The target is a MoaD/ThiS family protein from an unclassified member of the Spirochaetota, and the binder is a nanobody of 125 residues. Residues are numbered sequentially along each chain as shown.

Target sequence: MRREINITIKYYSGIARELGLEGYDSAKGVVLTVRAGTRLRTVLRRAGLRRLARYSYFRGGERISAWRVLKDRDEVSCLKPSGGG

Starting nanobody, the first reference: QVQLVESGGGVVQPGRSLRLSCAASGSISDLVIMGWYRQAPGKQRELVASIHIIYDLTNYADSVKGRFTISRDNSKNTMYLQMNSLKPEDTAVYYCYAVDADFPGPPTDIDYAYWGQGTQVTVSS

Folding the sequences together gives this model.
């Protein structure tokens, strides 16, 4: 079993700015190394995101839950709901 | 609670360098952003530099880009600001700040940040 995995998070809808991520490029996202078995919500909360139910999360076009256990090379997109609010 | 203690301020001539330190202690495992603000007499506090703890992405005010460098030593829970090519307009009280994961707003909202006591930097002939 792998002890560490690499993942990418892509923030949209102005979320990167809210998190203080200057120089952020949404085409590249941010890359993290985490332990195998880590859930998406753990990463998001550690990055400073709050009220996780207010966002949508996608991997490979599939909507996923913040409770999803991450896998090596996962790329997850994080967006606010459409409609401005 | 988080305690932040700055050091390294002083009086220097233009063109010289200073290195500020900020030692963090207390409940520091949940910090999201650390950085430096400065406040000159009669002015509002302004962001100088910050670092996102998880992503290691840095941000600099335009006025200090290329001259100042923020860095961290995770083994010592200490953040540094290397200030090169200092100018009289850099004269200010410099404050270390930190935001943790538990406060009720986005981490860029400094109303809930922890602040150090400040260290004076004076650049004059």
């Amino acid at each position: 079993m792998r002890r560490e995995i690499n993942i990418t998070i892509k923030y949209y809808s102005g979320i990167a700015r809210e998190l203080g991520l200057e120089g952020y490029d949404s085409a590249k996202g941010v890359v993290l190394t985490v332990r195998a078995g880590t859930r998406l919500r753990t990463v998001l909360r550690r990055a400073g995101l709050r009220r996780l139910a207010r966002y949508s999360y996608f991997r490979g076009g599939e909507r996923i839950s913040a409770w999803r256990v991450l896998k090596d090379r996962d790329e997850v997109s994080c967006l606010k709901p459409s409609g401005g609010g | 609670q988080v305690q932040l203690v700055e050091s390294g301020g002083g009086v220097v001539q233009p063109g010289r360098s200073l290195r500020l330190s900020c030692a963090a202690s207390g409940s520091i495992s949940d910090l999201v952003i650390m950085g430096w603000y400065r406040q000159a007499p009669g002015k509002q506090r302004e962001l100088v530099a910050s670092i996102h703890i998880i992503y290691d992405l840095t941000n600099y005010a335009d006025s200090v880009k290329g001259r100042f460098t923020i860095s961290r030593d995770n083994s010592k829970n200490t953040m540094y600001l290397q200030m090169n090519s200092l100018k009289p307009e850099d004269t200010a009280v410099y404050y270390c700040y930190a935001v943790d994961a538990d406060f009720p707003g986005p981490p860029t909202d400094i109303d809930y940040a922890y602040w150090g006591q400040g260290t004076q930097v004076t650049v004059s002939s």

All structures here are models, and whether each change helped or hurt binding was likewise computed, not measured.

## Round 1: positions 54, 103 and 107

Three replacements were made together: I to V at position 54 in CDR2, and F to K at 103 and P to E at 107, both in CDR3. In the reference, I54 lay against the target's L32 and R46, F103 made a hydrogen bond to R50 through its backbone, and P107 rested on L19 and G48. Predicted binding was greatly reduced, and the reference stayed. The model could not place the variant reliably, so no new contacts can be read. One possible reason is that charge replaced two nonpolar side chains, but the three effects cannot be separated.

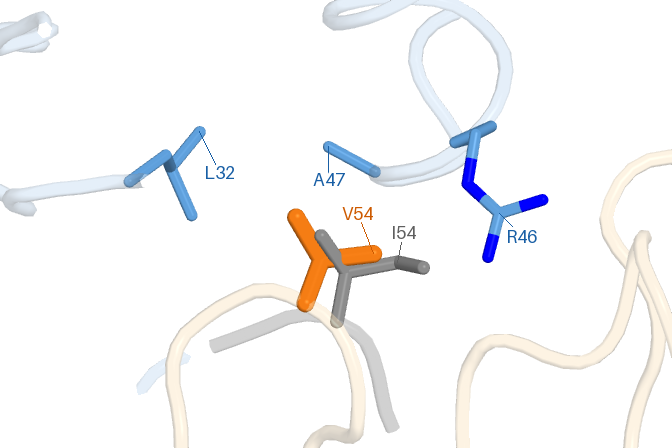
I to V at position 54, with the old side chain in gray, the new one in orange and the target's L32, R46 and A47 in blue. Only one of the repeated predictions is pictured each time, with dashes for its possible hydrogen bonds; only those that persist from model to model count as bonds in the text.

## Round 2: positions 32, 58 and 107

Next came V to E at position 32 in CDR1, T to K at 58 in CDR2, and P to K at 107. V32 had rested on the target's A47 and G48, T58 had only brushed E22, and P107 had covered L19 and G48. The combination was strongly disfavored by the calculation, so the reference was kept. Again the model gave no dependable placement. V32 and P107 both sat on largely nonpolar surface, where a charged side chain is probably a poor substitute, though the trio was tested only as a set.

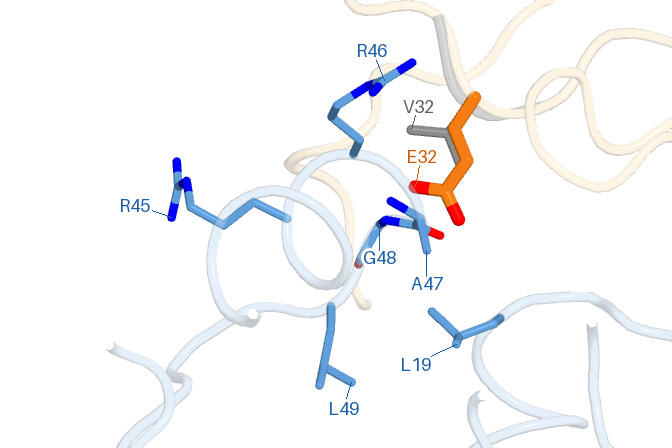
V to E at position 32, laid onto the earlier design's pose, near the target's L19, R45, R46, A47, G48 and L49.

## Round 3: positions 54 and 107

This round paired I to D at position 54 with P to R at 107. The isoleucine had been in contact with the target's L32 and R46, and the proline with L19 and G48. The pair was predicted to be badly damaging, and the reference did not change. No trustworthy arrangement emerged. Aspartate could in principle attract R46, but it is a poor match for L32, which may have mattered more. The share due to each replacement is unknown.

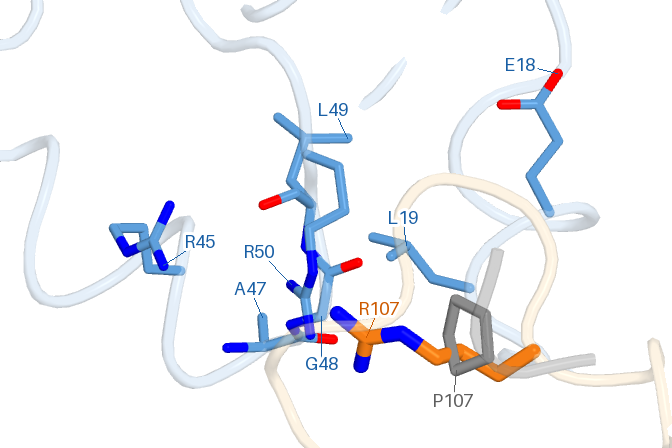
P to R at position 107, laid onto the earlier design's pose, near the target's E18, L19, R45, A47, G48, L49 and R50.

## Round 4: position 106

A single replacement was made in CDR3: P to R at position 106. The proline had made only slight contact with the target's E18. Computed binding went up, and this variant became the new reference. R106 now lay against E18, while the hydrogen bond from the side chain of T108 to the backbone of E18 disappeared. Attraction between a positive arginine and a negative glutamate is the likely reason the trade paid off.

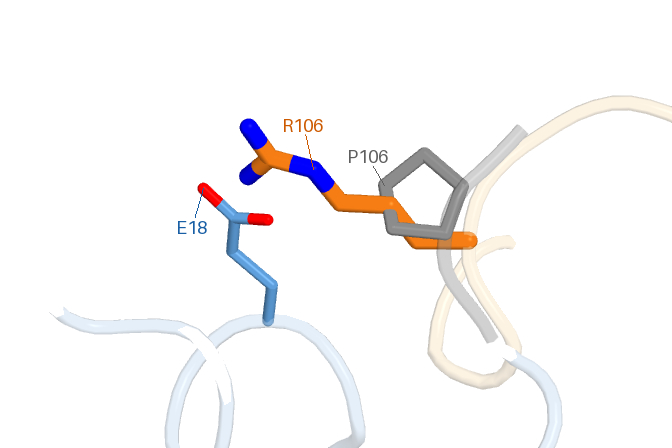
P to R at position 106, beside the target's E18.

## Round 5: position 54

Here I to Y at position 54 was tried alone. In the current reference, I54 touched the target's R46 and A47. The modelled interface deteriorated, by a plain margin rather than a large one, and the reference stood. Y54 actually reached more of the target, touching L32, V43, R46 and A47. Contact count therefore does not explain the result; the larger, more polar side chain may simply fit this patch less well.

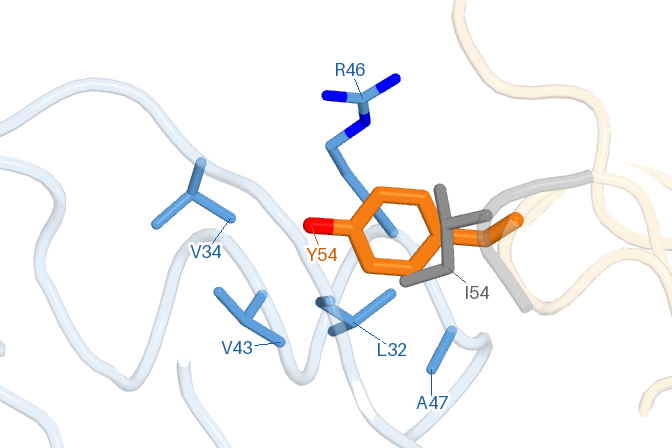
I to Y at position 54, with the target's L32, V34, V43, R46 and A47.

## Round 6: positions 55 and 103

Two replacements were combined: Y to R at position 55 in CDR2 and F to Y at 103. Y55 had made a hydrogen bond to the target's Y11 and lain against Y11, L21, V30, L32 and A47, while F103 had supplied a backbone hydrogen bond to R50. Predicted binding was much reduced, leaving the reference in place. The binding arrangement could not be modelled with confidence. Putting a charge among so many nonpolar neighbors of Y55 is a plausible cause, although position 103 changed too.

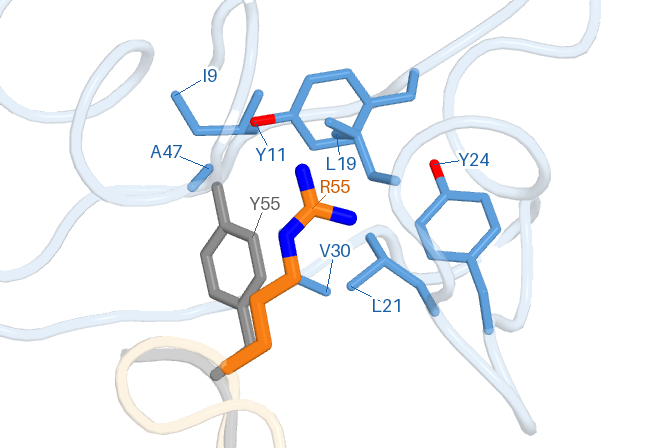
Y to R at position 55, laid onto the earlier design's pose, near the target's I9, Y11, L19, L21, Y24, V30 and A47.

## Round 7: positions 32, 59 and 106

V to A at position 32, N to F at 59 in CDR2, and R to K at 106 were introduced together. V32 had touched the target's A47 and G48, N59 had touched E22, and R106 had lain against E18. The calculation strongly disfavored the set, and the reference was retained. With no reliable pose, the contacts offer no explanation. Alanine's smaller side chain would cover less surface at position 32, but that is only one of three possible contributions.

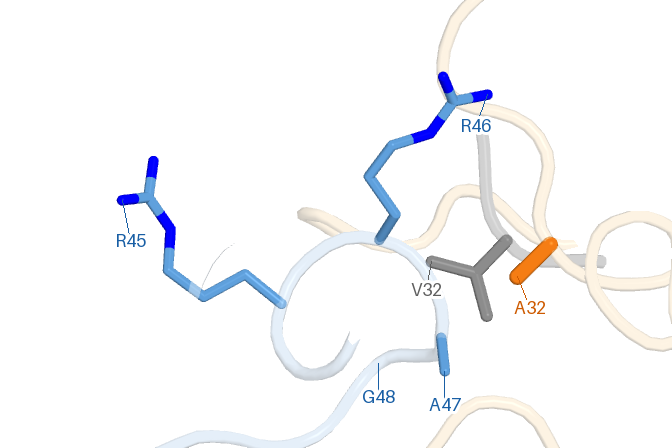
V to A at position 32, with the target's R45, R46, A47 and G48.

## Round 8: positions 55 and 106

This pair was Y to F at position 55 and R to P at 106, the latter restoring the starting residue. Y55 still had its hydrogen bond to the target's Y11 and its broad nonpolar contacts; R106 still lay against E18. Computed binding fell sharply, and the reference survived. The model lost any clear placement. Phenylalanine keeps the aromatic ring but lacks the hydroxyl needed for the tyrosine's hydrogen bond, a likely contributor that this pair could not isolate.

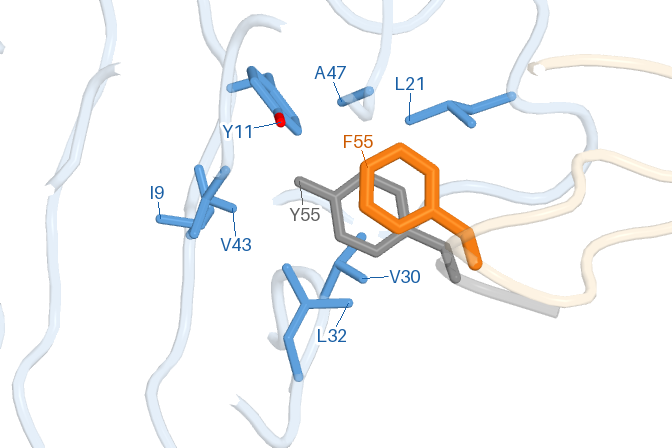
Y to F at position 55, with the target's I9, Y11, L21, V30, L32, V43 and A47.

## Round 9: position 108

T to D at position 108 in CDR3 was tested alone. In the reference, T108 lightly touched the target's E18, L19 and G20. The replacement was predicted to be severely damaging, so the reference remained. No firm pose was found. Since the change stood alone, the loss can be assigned to it, and repulsion between the new aspartate and E18, both negative, is a reasonable explanation.

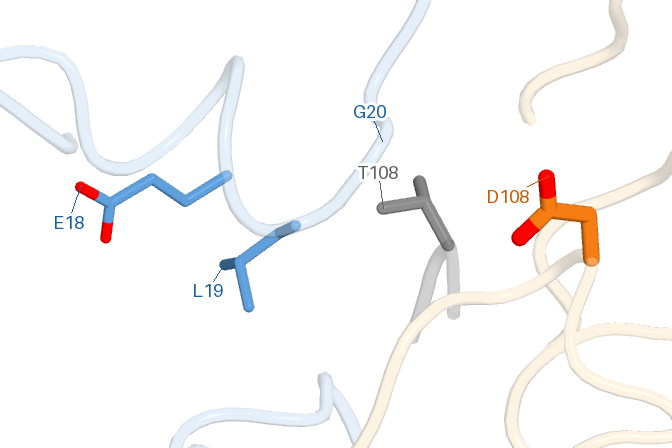
T to D at position 108, laid onto the earlier design's pose, near the target's E18, L19 and G20.

## Round 10: positions 52, 101 and 106

Three replacements arrived together: H to R at position 52 in CDR2, and A to P at 101 and R to S at 106, both in CDR3. H52 had touched the target's L21 and A47 and made a hydrogen bond to the backbone of A47; A101 had made a backbone hydrogen bond to R50; R106 had lain against E18. The modelled interface improved, and the set became the new reference.

R52 now made a hydrogen bond to the backbone of L19. P101 lay against R45 and made a backbone hydrogen bond to it, while S106 had no lasting contact. Elsewhere, V32 met R46 and Y55 gained a hydrogen bond to the backbone of A47, but L57 lost L21 and N59 lost E22. The added hydrogen bonds may have outweighed the losses; credit cannot be divided among the three.

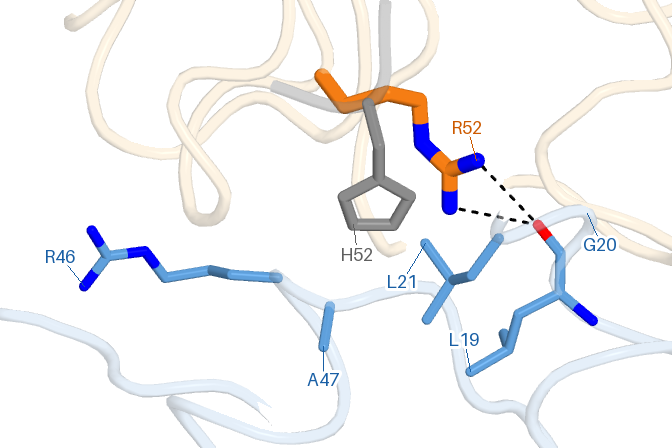
H to R at position 52, with the target's L19, G20, L21, R46 and A47.

## Round 11: position 55

Y to F at position 55 returned, this time alone. In the new reference, Y55 made hydrogen bonds to the target's Y11 and to the backbone of A47, and touched Y11, L21, V30, L32 and A47. Predicted binding dropped by a large margin, and the reference held. F55 kept L21, V30 and A47 but lost both hydrogen bonds and its contacts with Y11 and L32. As only the hydroxyl had been removed, its hydrogen bonding is the likely key.

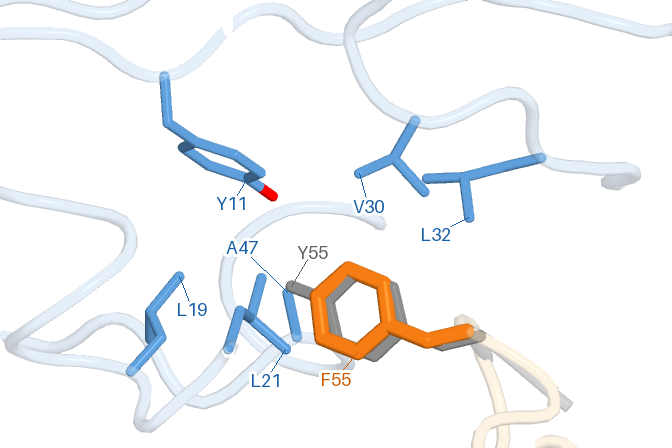
Y to F at position 55, with the target's Y11, L19, L21, V30, L32 and A47.

## Round 12: positions 52 and 103

R to K at position 52 was combined with F to S at 103. R52 had made its hydrogen bond to the backbone of the target's L19, and F103 its backbone hydrogen bond to R50. The pair was predicted to be advantageous and became the reference. K52 only grazed L19, G20 and L21, whereas S103 kept the backbone hydrogen bond to R50. The listed contacts do not explain the gain, nor do they show which replacement produced it.

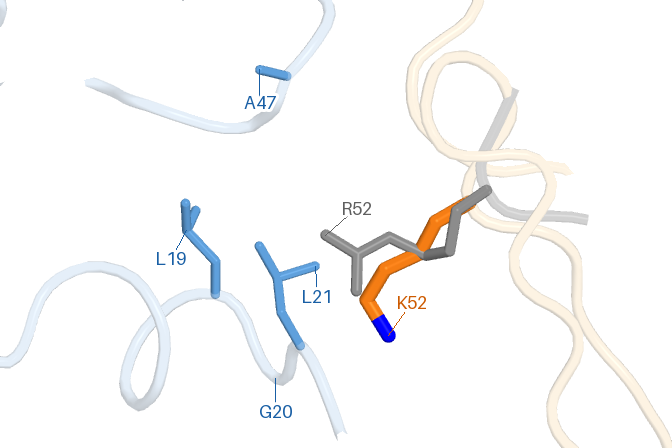
R to K at position 52, with the target's L19, G20, L21 and A47.

## Round 13: positions 32 and 105

V to K at position 32 was joined by G to D at 105 in CDR3. V32 had touched the target's R46, and G105 had made a backbone hydrogen bond to R50. Computed binding went down steeply, and the reference was unchanged. D105 formed a salt bridge with R50, as did D109, but the backbone hydrogen bonds from D100, S103 and G105 to R50 were gone, along with P107's contact with G48. K32 also came close to R50, where like charges probably repel.

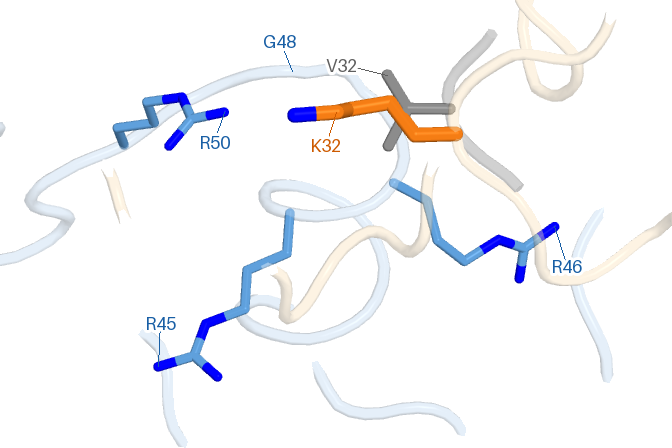
V to K at position 32, with the target's R45, R46, G48 and R50.

## Round 14: positions 103 and 104

In CDR3, S to G at position 103 was paired with P to D at 104. S103 had made its backbone hydrogen bond to the target's R50; P104 had no lasting contact. The pair was heavily disfavored by the calculation, and the reference stayed. G103 kept the hydrogen bond, D104 still touched nothing steadily, and contacts even appeared elsewhere: D30 with R46, V32 with G48, and a hydrogen bond from K52 to the backbone of G20. These contacts do not account for the loss.

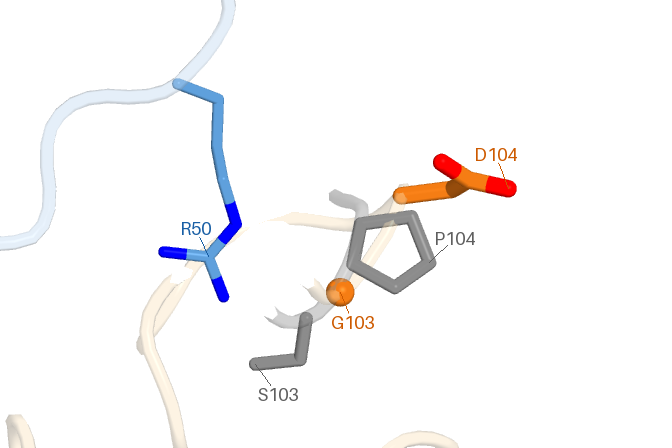
S to G at position 103 and P to D at 104, with the old binder laid onto the new pose, near the target's R50.

## Round 15: position 54

I to W at position 54 was made alone. I54 had been touching the target's L32, R46 and A47. The modelled interface deteriorated severely, and the reference was kept. No dependable placement was available for W54. Tryptophan is much bulkier than isoleucine, so size is a likely problem, in keeping with the smaller loss seen for tyrosine.

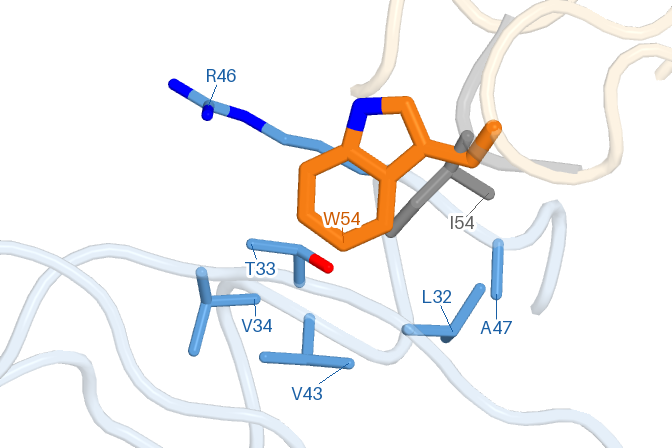
I to W at position 54, with the target's L32, T33, V34, V43, R46 and A47.

## Round 16: positions 52, 58 and 103

The set here was K to L at position 52, T to I at 58 and S to Y at 103. K52 had grazed the target's L19, G20 and L21, T58 had no lasting contact, and S103 had its backbone hydrogen bond to R50. Predicted binding was far lower, so the reference did not move. L52 grazed the same residues, I58 touched nothing steadily, and Y103 kept its hydrogen bond. Only P107's contact with G48 was lost, which hardly explains so large a drop.

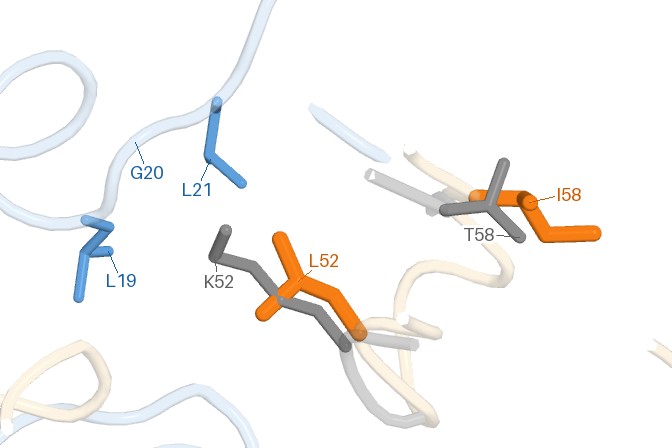
K to L at position 52 and T to I at 58, with the target's L19, G20 and L21.

## What the predictions favor

The overall best was the round 12 design, computed to be far better than the start. It differs by H to K at 52, A to P at 101, F to S at 103 and P to S at 106.

Final design: QVQLVESGGGVVQPGRSLRLSCAASGSISDLVIMGWYRQAPGKQRELVASIKIIYDLTNYADSVKGRFTISRDNSKNTMYLQMNSLKPEDTAVYYCYAVDPDSPGSPTDIDYAYWGQGTQVTVSS

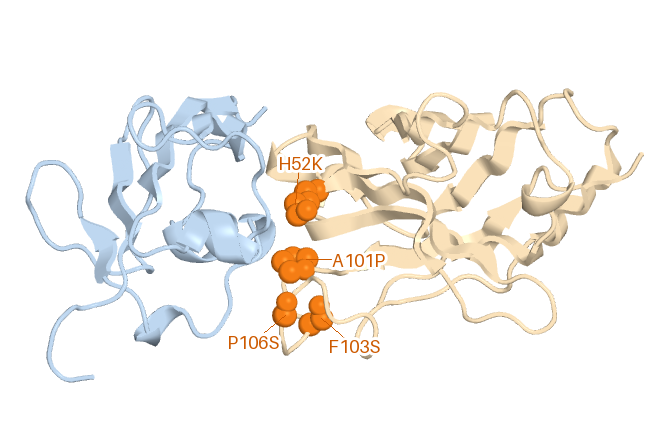
The whole final complex, with the target in pale blue, the binder in pale orange and the side chains that differ from the start as orange spheres.

The clearest lesson is at position 55. The predictions favor a tyrosine, whose ring covers the target's Y11, L21, V30, L32 and A47 and whose hydroxyl can form hydrogen bonds; losing that hydroxyl alone was costly. Beside it, position 54 favors isoleucine against L32, R46 and A47. Tyrosine and tryptophan were each worse alone, while valine and aspartate failed only in company, so their own effects remain uncertain.

Valine at 32 and proline at 107 were the best residues seen there. Every set that put a charge at either place did badly, as did the one with alanine at 32, but none of these changes was tested alone. At 108, threonine is favored, and aspartate near E18 should be avoided.

The target's R45 and R50 are met largely by the CDR3 backbone: P101 bonds to R45, and D100, S103 and G105 bond to R50. D102 adds a salt bridge with R45. The predictions therefore favor preserving this loop's shape, since new salt bridges to R50 did not rescue the set that lost those backbone bonds.

Positions 52 and 106 are less settled. Lysine at 52 and serine at 106 belong to the best design, but both arrived with other changes. Arginine at 106 helped when tested alone, so a positive charge facing E18 remains a reasonable option in the starting context.